Target, a PqqD family protein from a Bdellovibrionales bacterium: MWKQHKDVVTQENKEGAFLLHMQTGVYFGLDEVGKIIWSQLKNSCNTKDIYEFIASSYNIPIHQAKSDTLEFIQHLQENELIVEEL

Starting nanobody, numbered sequentially along its chain: EVQLVESGGGLVQPGGSLRLSCTTSTSSFPKFNPGWYRQAPGKQRELVASIFNNGGTAYADSMKGRFTISRDNARNTVFLEMNNLTTEDTAVYYCNAVEFLGYYDPDNYWGQGTQVTVSS

Co-folded model of the target and the binder:
Amino acid sequence: MWKQHKDVVTQENKEGAFLLHMQTGVYFGLDEVGKIIWSQLKNSCNTKDIYEFIASSYNIPIHQAKSDTLEFIQHLQENELIVEEL
Amino acid sequence: EVQLVESGGGLVQPGGSLRLSCTTSTSSFPKFNPGWYRQAPGKQRELVASIFNNGGTAYADSMKGRFTISRDNARNTVFLEMNNLTTEDTAVYYCNAVEFLGYYDPDNYWGQGTQVTVSS
Repeated sequence: MWKQHKDVVTQENKEGAFLLHMQTGVYFGLDEVGKIIWSQLKNSCNTKDIYEFIASSYNIPIHQAKSDTLEFIQHLQENELIVEEL
Repeated sequence: EVQLVESGGGLVQPGGSLRLSCTTSTSSFPKFNPGWYRQAPGKQRELVASIFNNGGTAYADSMKGRFTISRDNARNTVFLEMNNLTTEDTAVYYCNAVEFLGYYDPDNYWGQGTQVTVSS
């Protein structure tokens, strides 16, 4: 299960979002799809629920949604933007 | 290329105040998220404050209540008002501006920095 890091500040706009990690001072930009995934992470969420939602929402093959979502989650984790929960 | 020019640094006594300004060369400034970072000798650069294009602000915990960030979009300028300064606030202060490009590595633009020295 993944959840947004408590020290990340989110600024949404019509094209996506900016994330600012208050401890690292680093900005991270999200496109429209990234913003949607990010909003799912406001509460604890597992990666399977995320990529199933994306596959359904964008009418793409589940394998592609899984690959794209796992890569995106890895980038969020590497930038300390999310934390793992039970 | 976006150019950022800081001003307002200098020498001040402990307990004193300074106001930093940063003026940008772009008419697109209202779309940017400007901010202030600082770097003391021998330390890594750290976030001080940011102001988003929607007007929301964020402050590093150690600066809360002493520092105020604001912006004037008509003048393409971001400000940092610093109060109750201590010797630990001595650093080069950098203006930063961040442009959203629709993916996770936004363009960052940096000024050359302005020295703030707090000494009795």

All structures and binding effects here are model predictions, so experiments might show something different.

Q: In CDR2, the binder's Phe52 rests against Val9, Gln11, Leu20 and Tyr27 of the target. Is predicted binding up, down or flat after F52Y?

A: Down, and the model cannot place the candidate with confidence. Tyrosine adds only a hydroxyl, which may be hard to accommodate against this largely nonpolar strand surface.

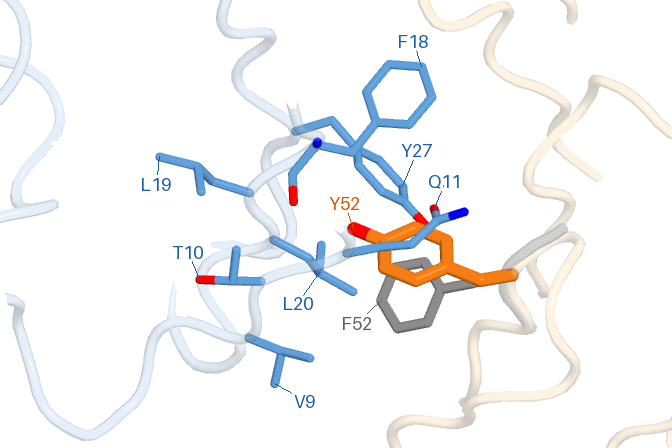
F52Y overlaid on the earlier pose near target Val9, Gln11, Leu20 and Tyr27, with the old side chain gray, the new one orange and target residues blue. Throughout, dashed lines are the polar contacts of just the one model drawn; the text follows the consensus of the predictions, so the two can differ.

Q: The binder's Ser50 hydrogen-bonds to target Tyr27, while its Tyr103 grazes target Gly29 and Leu30. Is any binding benefit predicted from S50D+Y103M?

A: None. It's a liability, and no reliable pose emerges. Burying aspartate's charge could be costly, but the methionine may contribute too.

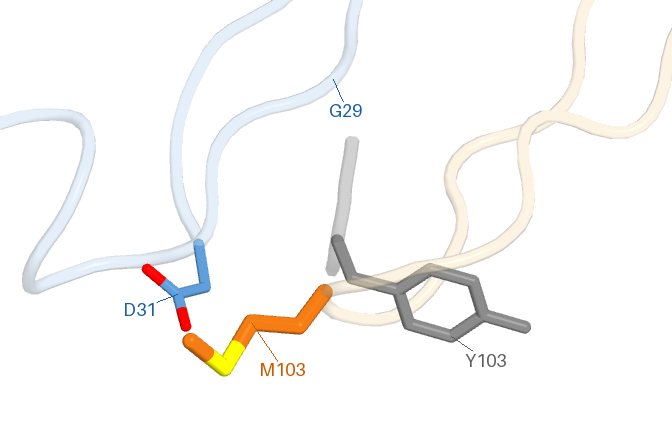
Y103M overlaid on the earlier pose, beside target Gly29 and Asp31.

Q: Binder Asn33, in CDR1, lies against target Phe18 and Tyr27. Binder Tyr104, in CDR3, meets target Phe28 and His75 and shares a backbone hydrogen bond with Gly29. Is modelled binding impaired by N33Q+Y104L?

A: Yes, impaired, with the pose uncertain. Glutamine may be too long, or leucine a poor replacement for a flat ring.

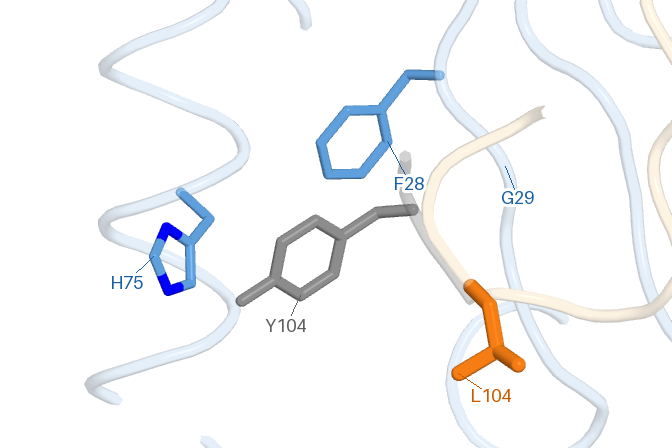
Y104L overlaid on the earlier pose, with target Phe28, Gly29 and His75.

Q: Does S50H, replacing the binder serine that bonds to target Tyr27, compromise predicted recognition of the target?

A: Yes, recognition is compromised, and there is no dependable pose to inspect. A histidine ring probably needs more room than this site offers.

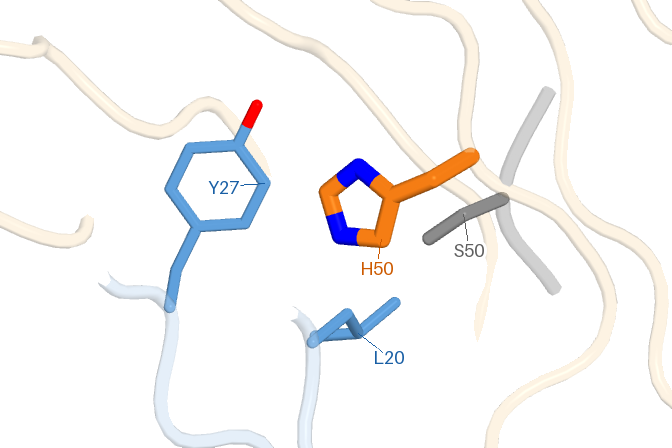
S50H beside target Leu20 and Tyr27.

Q: Binder Phe52 covers target Val9, Gln11, Leu20 and Tyr27, and binder Tyr103 brushes target Gly29 and Leu30. Is computed binding up, down or flat after F52G+Y103N?

A: Down, without a trustworthy pose. Glycine removes a well-packed ring, which seems the likelier cause, though the substitutions are not tested apart.

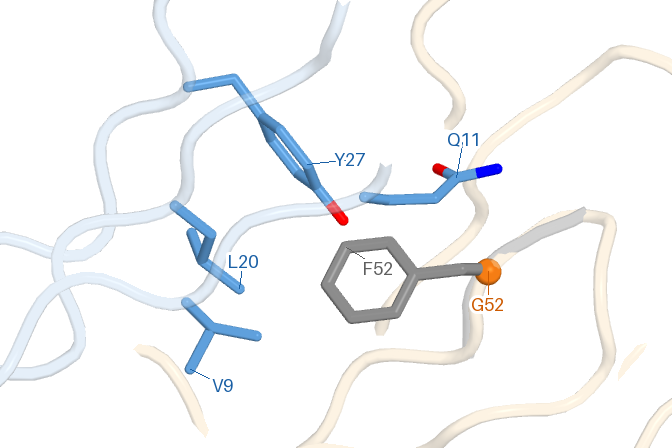
F52G overlaid on the earlier pose, facing target Val9, Gln11, Leu20 and Tyr27.

Q: Target Tyr27 has a hydrogen bond with binder Ser50 and a nonpolar contact with binder Val98. Is any binding benefit expected from S50V+V98L?

A: None. The candidate falls below the baseline, still the starting design, and its placement is unresolved. Valine cannot make serine's side-chain bond, and leucine may crowd the same tyrosine.

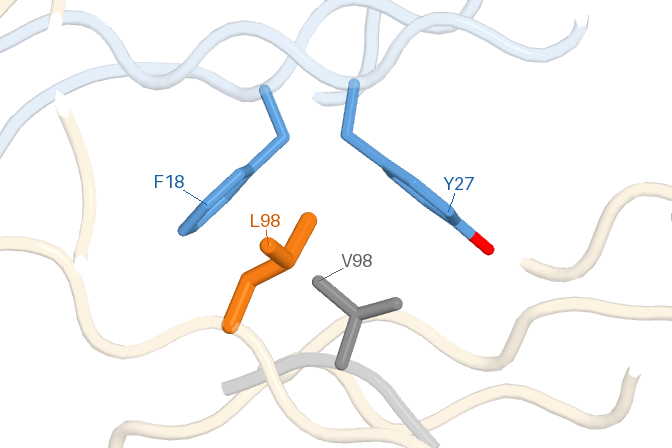
V98L near target Phe18 and Tyr27.

Q: Binder Tyr104 sits against target Phe28 and His75, its backbone bonded to Gly29, while binder Asp105 has no lasting contact. Is predicted binding impaired by Y104F+D105E?

A: Not at all; it's greatly enhanced, and this candidate becomes the baseline. Phe104 keeps those contacts and also reaches target Leu30, Leu76 and Leu81. Without the hydroxyl, the ring can plausibly settle further into the hydrophobic patch between strand and helix. Glu105 makes no steady contact, though an indirect contribution remains possible.

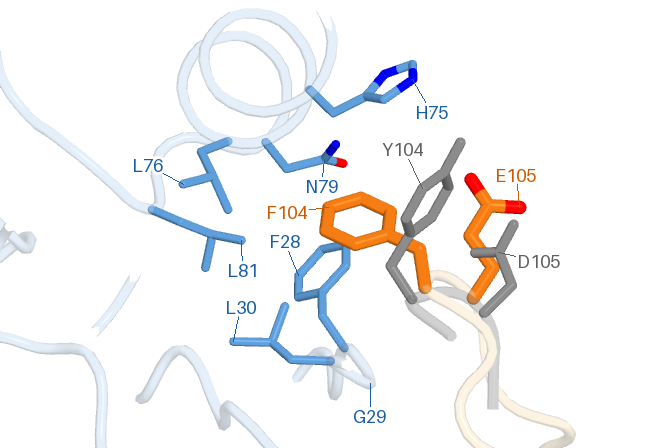
Y104F+D105E with target Phe28, Gly29, Leu30, His75, Leu76 and Leu81.

Q: In this baseline, binder Asn33 hydrogen-bonds to target Gln11 besides touching Phe18 and Tyr27. Does N33A compromise modelled recognition?

A: Yes, it does. Ala33 still touches both rings but loses the hydrogen bond. The backbone of binder Asn53 picks up a bond to target Gln11, apparently without making up for the missing amide.

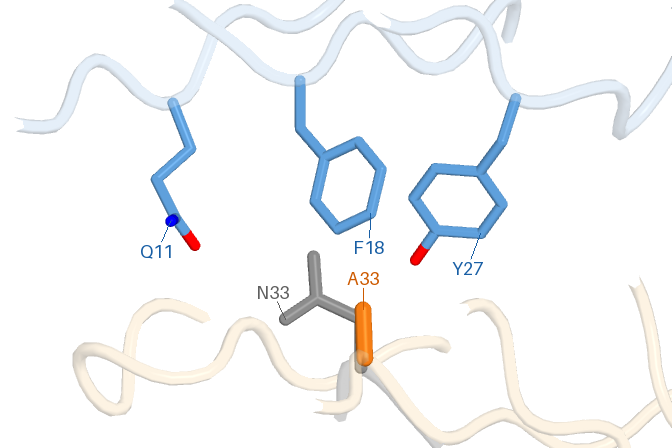
N33A with target Gln11, Phe18 and Tyr27.

Q: Binder Pro34 has no stable contact, and binder Tyr103 now makes a backbone-to-backbone hydrogen bond with target Gly29. Is predicted binding up, down or flat after P34A+Y103G?

A: Up, so both substitutions join the baseline. Ala34 forms a backbone hydrogen bond to target Tyr27, perhaps using the amide hydrogen that proline lacks. Gly103 only skims target Gly29, and binder Pro106 leaves Phe28. However, binder Phe52 gains target Phe18, and binder Phe100 gains Tyr27 and Phe28. Glycine's flexibility may help CDR3 settle, so the credit could belong to either substitution.

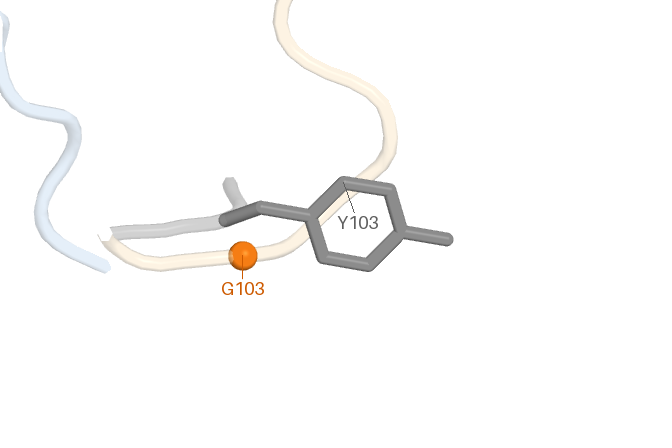
Y103G, with no target residue near enough to be drawn.

Q: Binder Ser50 bonds to target Tyr27, and binder Phe52 now spans target Val9, Gln11, Phe18, Leu20 and Tyr27. Is any binding benefit predicted from S50T+F52L?

A: None. It's a serious liability. Thr50 keeps the bond and touches target Leu20, but Leu52 retains only Gln11. Binder Ala34 loses its bond to Tyr27, and binder Leu47 leaves Leu20. New hydrogen bonds from binder Asn33 and Asn53 to target Gln11 seem a poor exchange for the ring's broad coverage.

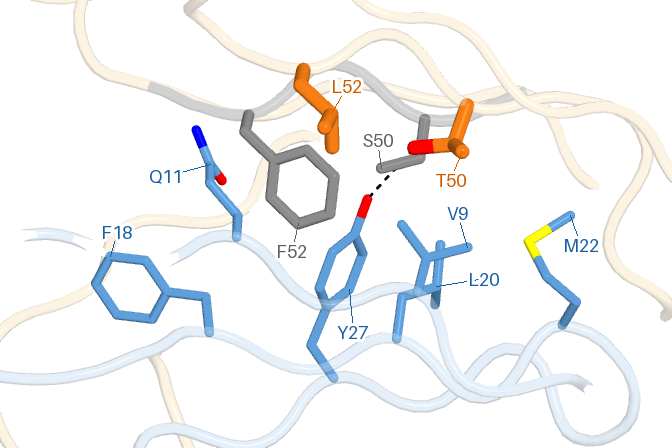
S50T+F52L with target Val9, Gln11, Phe18, Leu20 and Tyr27.

Q: Binder Phe100 lies across target Phe18, Tyr27, Phe28 and Gly29, while binder Pro106 touches Tyr27. Is computed binding impaired by F100P+P106L?

A: Yes, impaired. Pro100 keeps only target Phe18. Leu106 takes over the surface Phe100 covered and adds a backbone bond with target Tyr27. Losing the aromatic ring, or moving a proline within CDR3, may cost more than those contacts return.

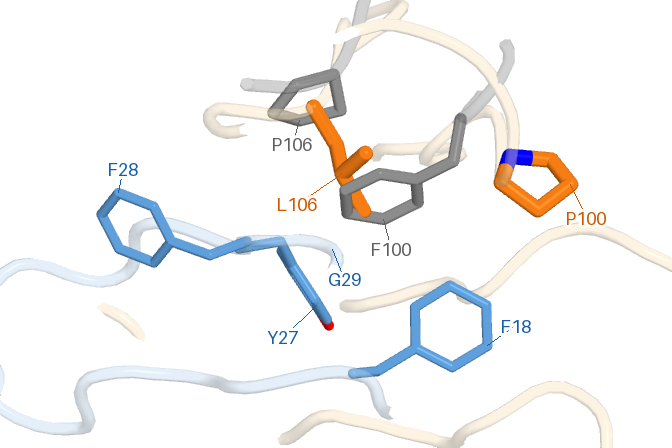
F100P+P106L with target Phe18, Tyr27, Phe28 and Gly29.

Q: Binder Phe52 nestles among target Val9, Gln11, Phe18, Leu20 and Tyr27, and binder Ala58 touches Met22 in a target loop. Does F52E+A58T compromise predicted recognition?

A: Yes, severely, and the model finds no convincing pose. A carboxylate on this greasy surface is the likely problem, although threonine's effect is unknown.

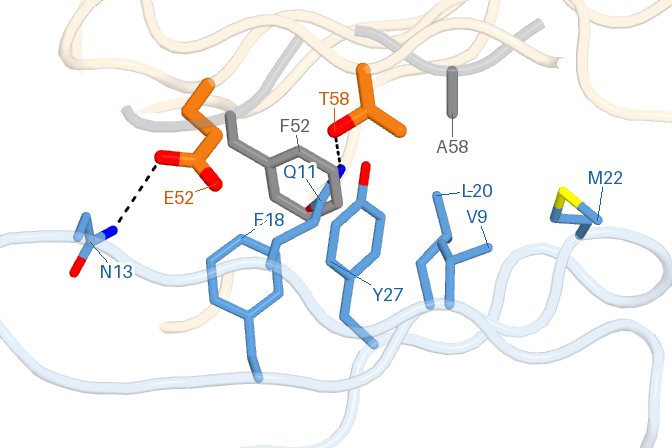
F52E+A58T near target Val9, Gln11, Phe18, Leu20, Met22 and Tyr27.

Q: Binder Phe100 contacts target Phe18, Tyr27, Phe28 and Gly29. Is modelled binding up, down or flat after F100Y?

A: About flat, and the baseline keeps phenylalanine. Tyr100 stays on target Phe18 and Gly29 but leaves Tyr27 and Phe28. Either ring seems to serve, which suggests those lost contacts matter little here.

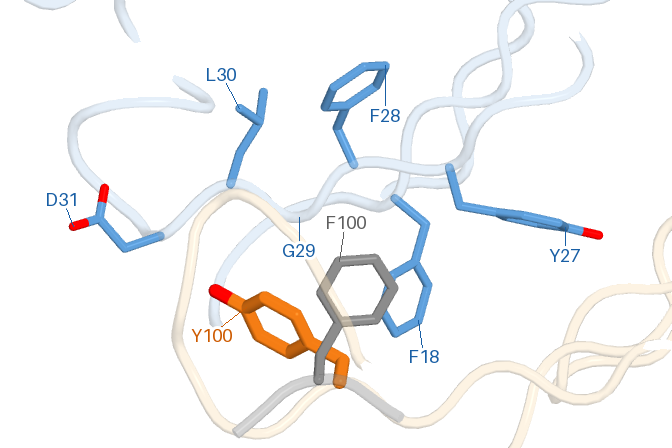
F100Y with target Phe18, Tyr27, Phe28 and Gly29.

Q: Binder Gly56, in CDR2, makes only glancing contact with target Gln11. Is there any predicted binding benefit from G56F?

A: Yes, a predicted benefit, and Phe56 enters the baseline. Its ring lies against target Val9 and Gln11, while binder Asn54 shifts from simply touching Gln11 to hydrogen-bonding with it. The new side chain probably covers surface that glycine left exposed.

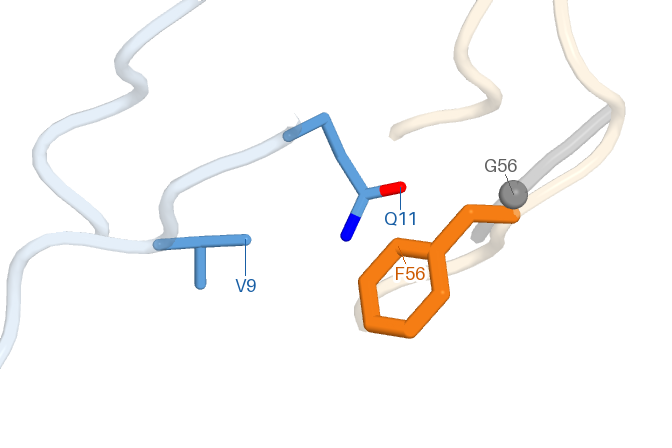
G56F with target Val9 and Gln11.

Q: Binder Asn53 just brushes target Phe18, and binder Pro106 rests on target Tyr27. Is expected binding impaired by N53P+P106L?

A: Yes, impaired. Pro53 has no steady contact, while Leu106 adds target Phe28. Binder Gly103 gains a backbone bond with target Leu30, and binder Phe104 reaches Asp31. But binder Ala34 loses its bond to Tyr27, and binder Phe52 leaves Phe18 and Tyr27. The gains around CDR3 seem to come at the other loops' expense.

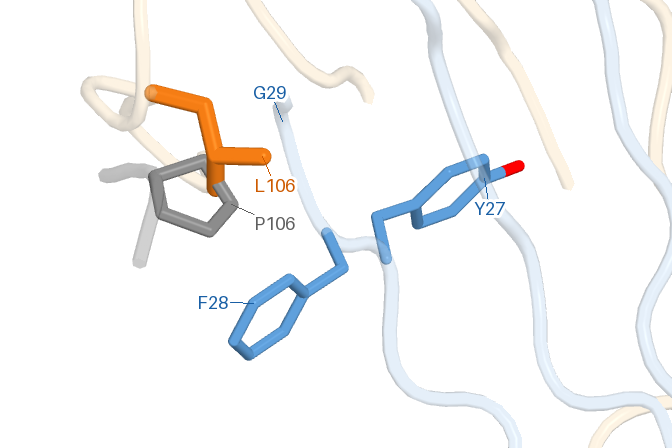
P106L with target Tyr27, Phe28 and Gly29.

Q: Does S50E, at the binder serine hydrogen-bonded to target Tyr27, compromise computed recognition?

A: Yes, badly. Glu50 still bonds to Tyr27 and presses against both it and target Leu20, and binder Phe104 gains Asn79. Yet binder Ala34 loses its bond to Tyr27, binder Phe52 leaves Leu20, and binder Phe100 leaves Phe28. A longer, charged side chain probably disturbs its neighbours. Every replacement tried here is bigger than serine, which fits a cramped site.

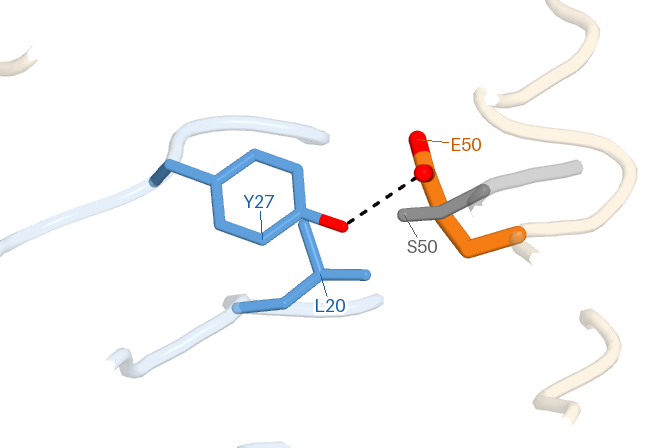
S50E with target Leu20 and Tyr27.

Q: Binder Pro106 touches target Tyr27. Is predicted binding up, down or flat after P106L alone?

A: Down. Leu106 again adds target Phe28, with binder Gly103 bonding to Leu30 and binder Phe104 reaching Asp31. Binder Asn53 replaces Asn54 as the hydrogen-bond partner of target Gln11. Binder Ala34 again loses its bond to Tyr27, and binder Phe52 leaves Phe18. All candidates carrying Leu106 fall short, suggesting that proline holds CDR3 in a useful shape.

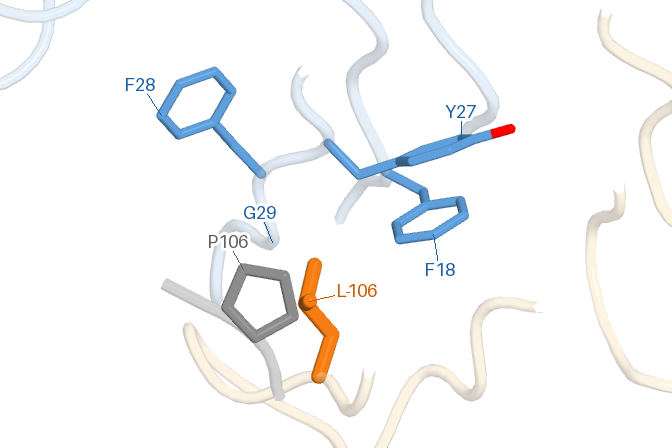
P106L with target Phe18, Tyr27, Phe28 and Gly29.

The best design carries P34A+G56F+Y103G+Y104F+D105E, has a confidently modelled interface, and is predicted to bind far better than the start: EVQLVESGGGLVQPGGSLRLSCTTSTSSFPKFNAGWYRQAPGKQRELVASIFNNGFTAYADSMKGRFTISRDNARNTVFLEMNNLTTEDTAVYYCNAVEFLGGFEPDNYWGQGTQVTVSS

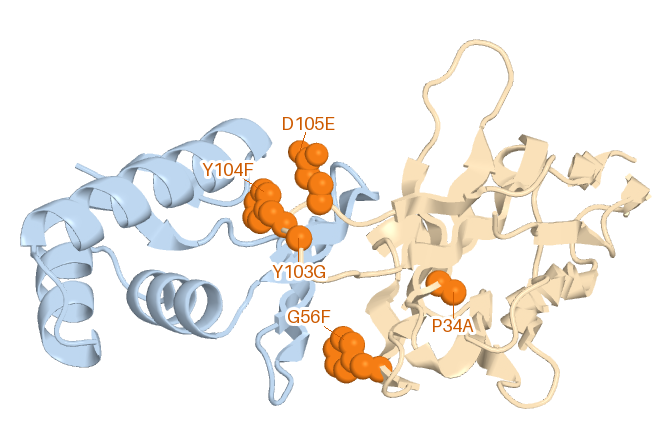
The whole final complex, with the target pale blue, the binder pale orange and side chains that differ from the start as orange spheres.

Q: What does this target want from a binder?

A: The predictions favor aromatic rings on its nonpolar surfaces. Binder Phe104 occupies the patch formed by target Phe28, Leu30, Phe72, His75, Leu76 and Leu81, with its backbone bonded to Gly29. Binder Phe52 and Phe56 cover the strand surface around target Val9 and Gln11, and either phenylalanine or tyrosine serves at binder position 100, against target Phe18.

Around target Tyr27, they favor compact binder residues: Asn33, Ser50, Val98, Pro106 and a backbone free to hydrogen-bond at Ala34, which arrives together with Gly103. Binder Asn54 supplies a polar partner for target Gln11, while binder Tyr37, Leu47 and Ala58 hold the region around target Met22 and Gly25.

In the binder, the predictions argue against bulk or negative charge at position 50, replacing Phe52, trimming Asn33 to alanine, and leucine at 106. Extra contacts tend not to pay when they disturb the existing fit around target Tyr27.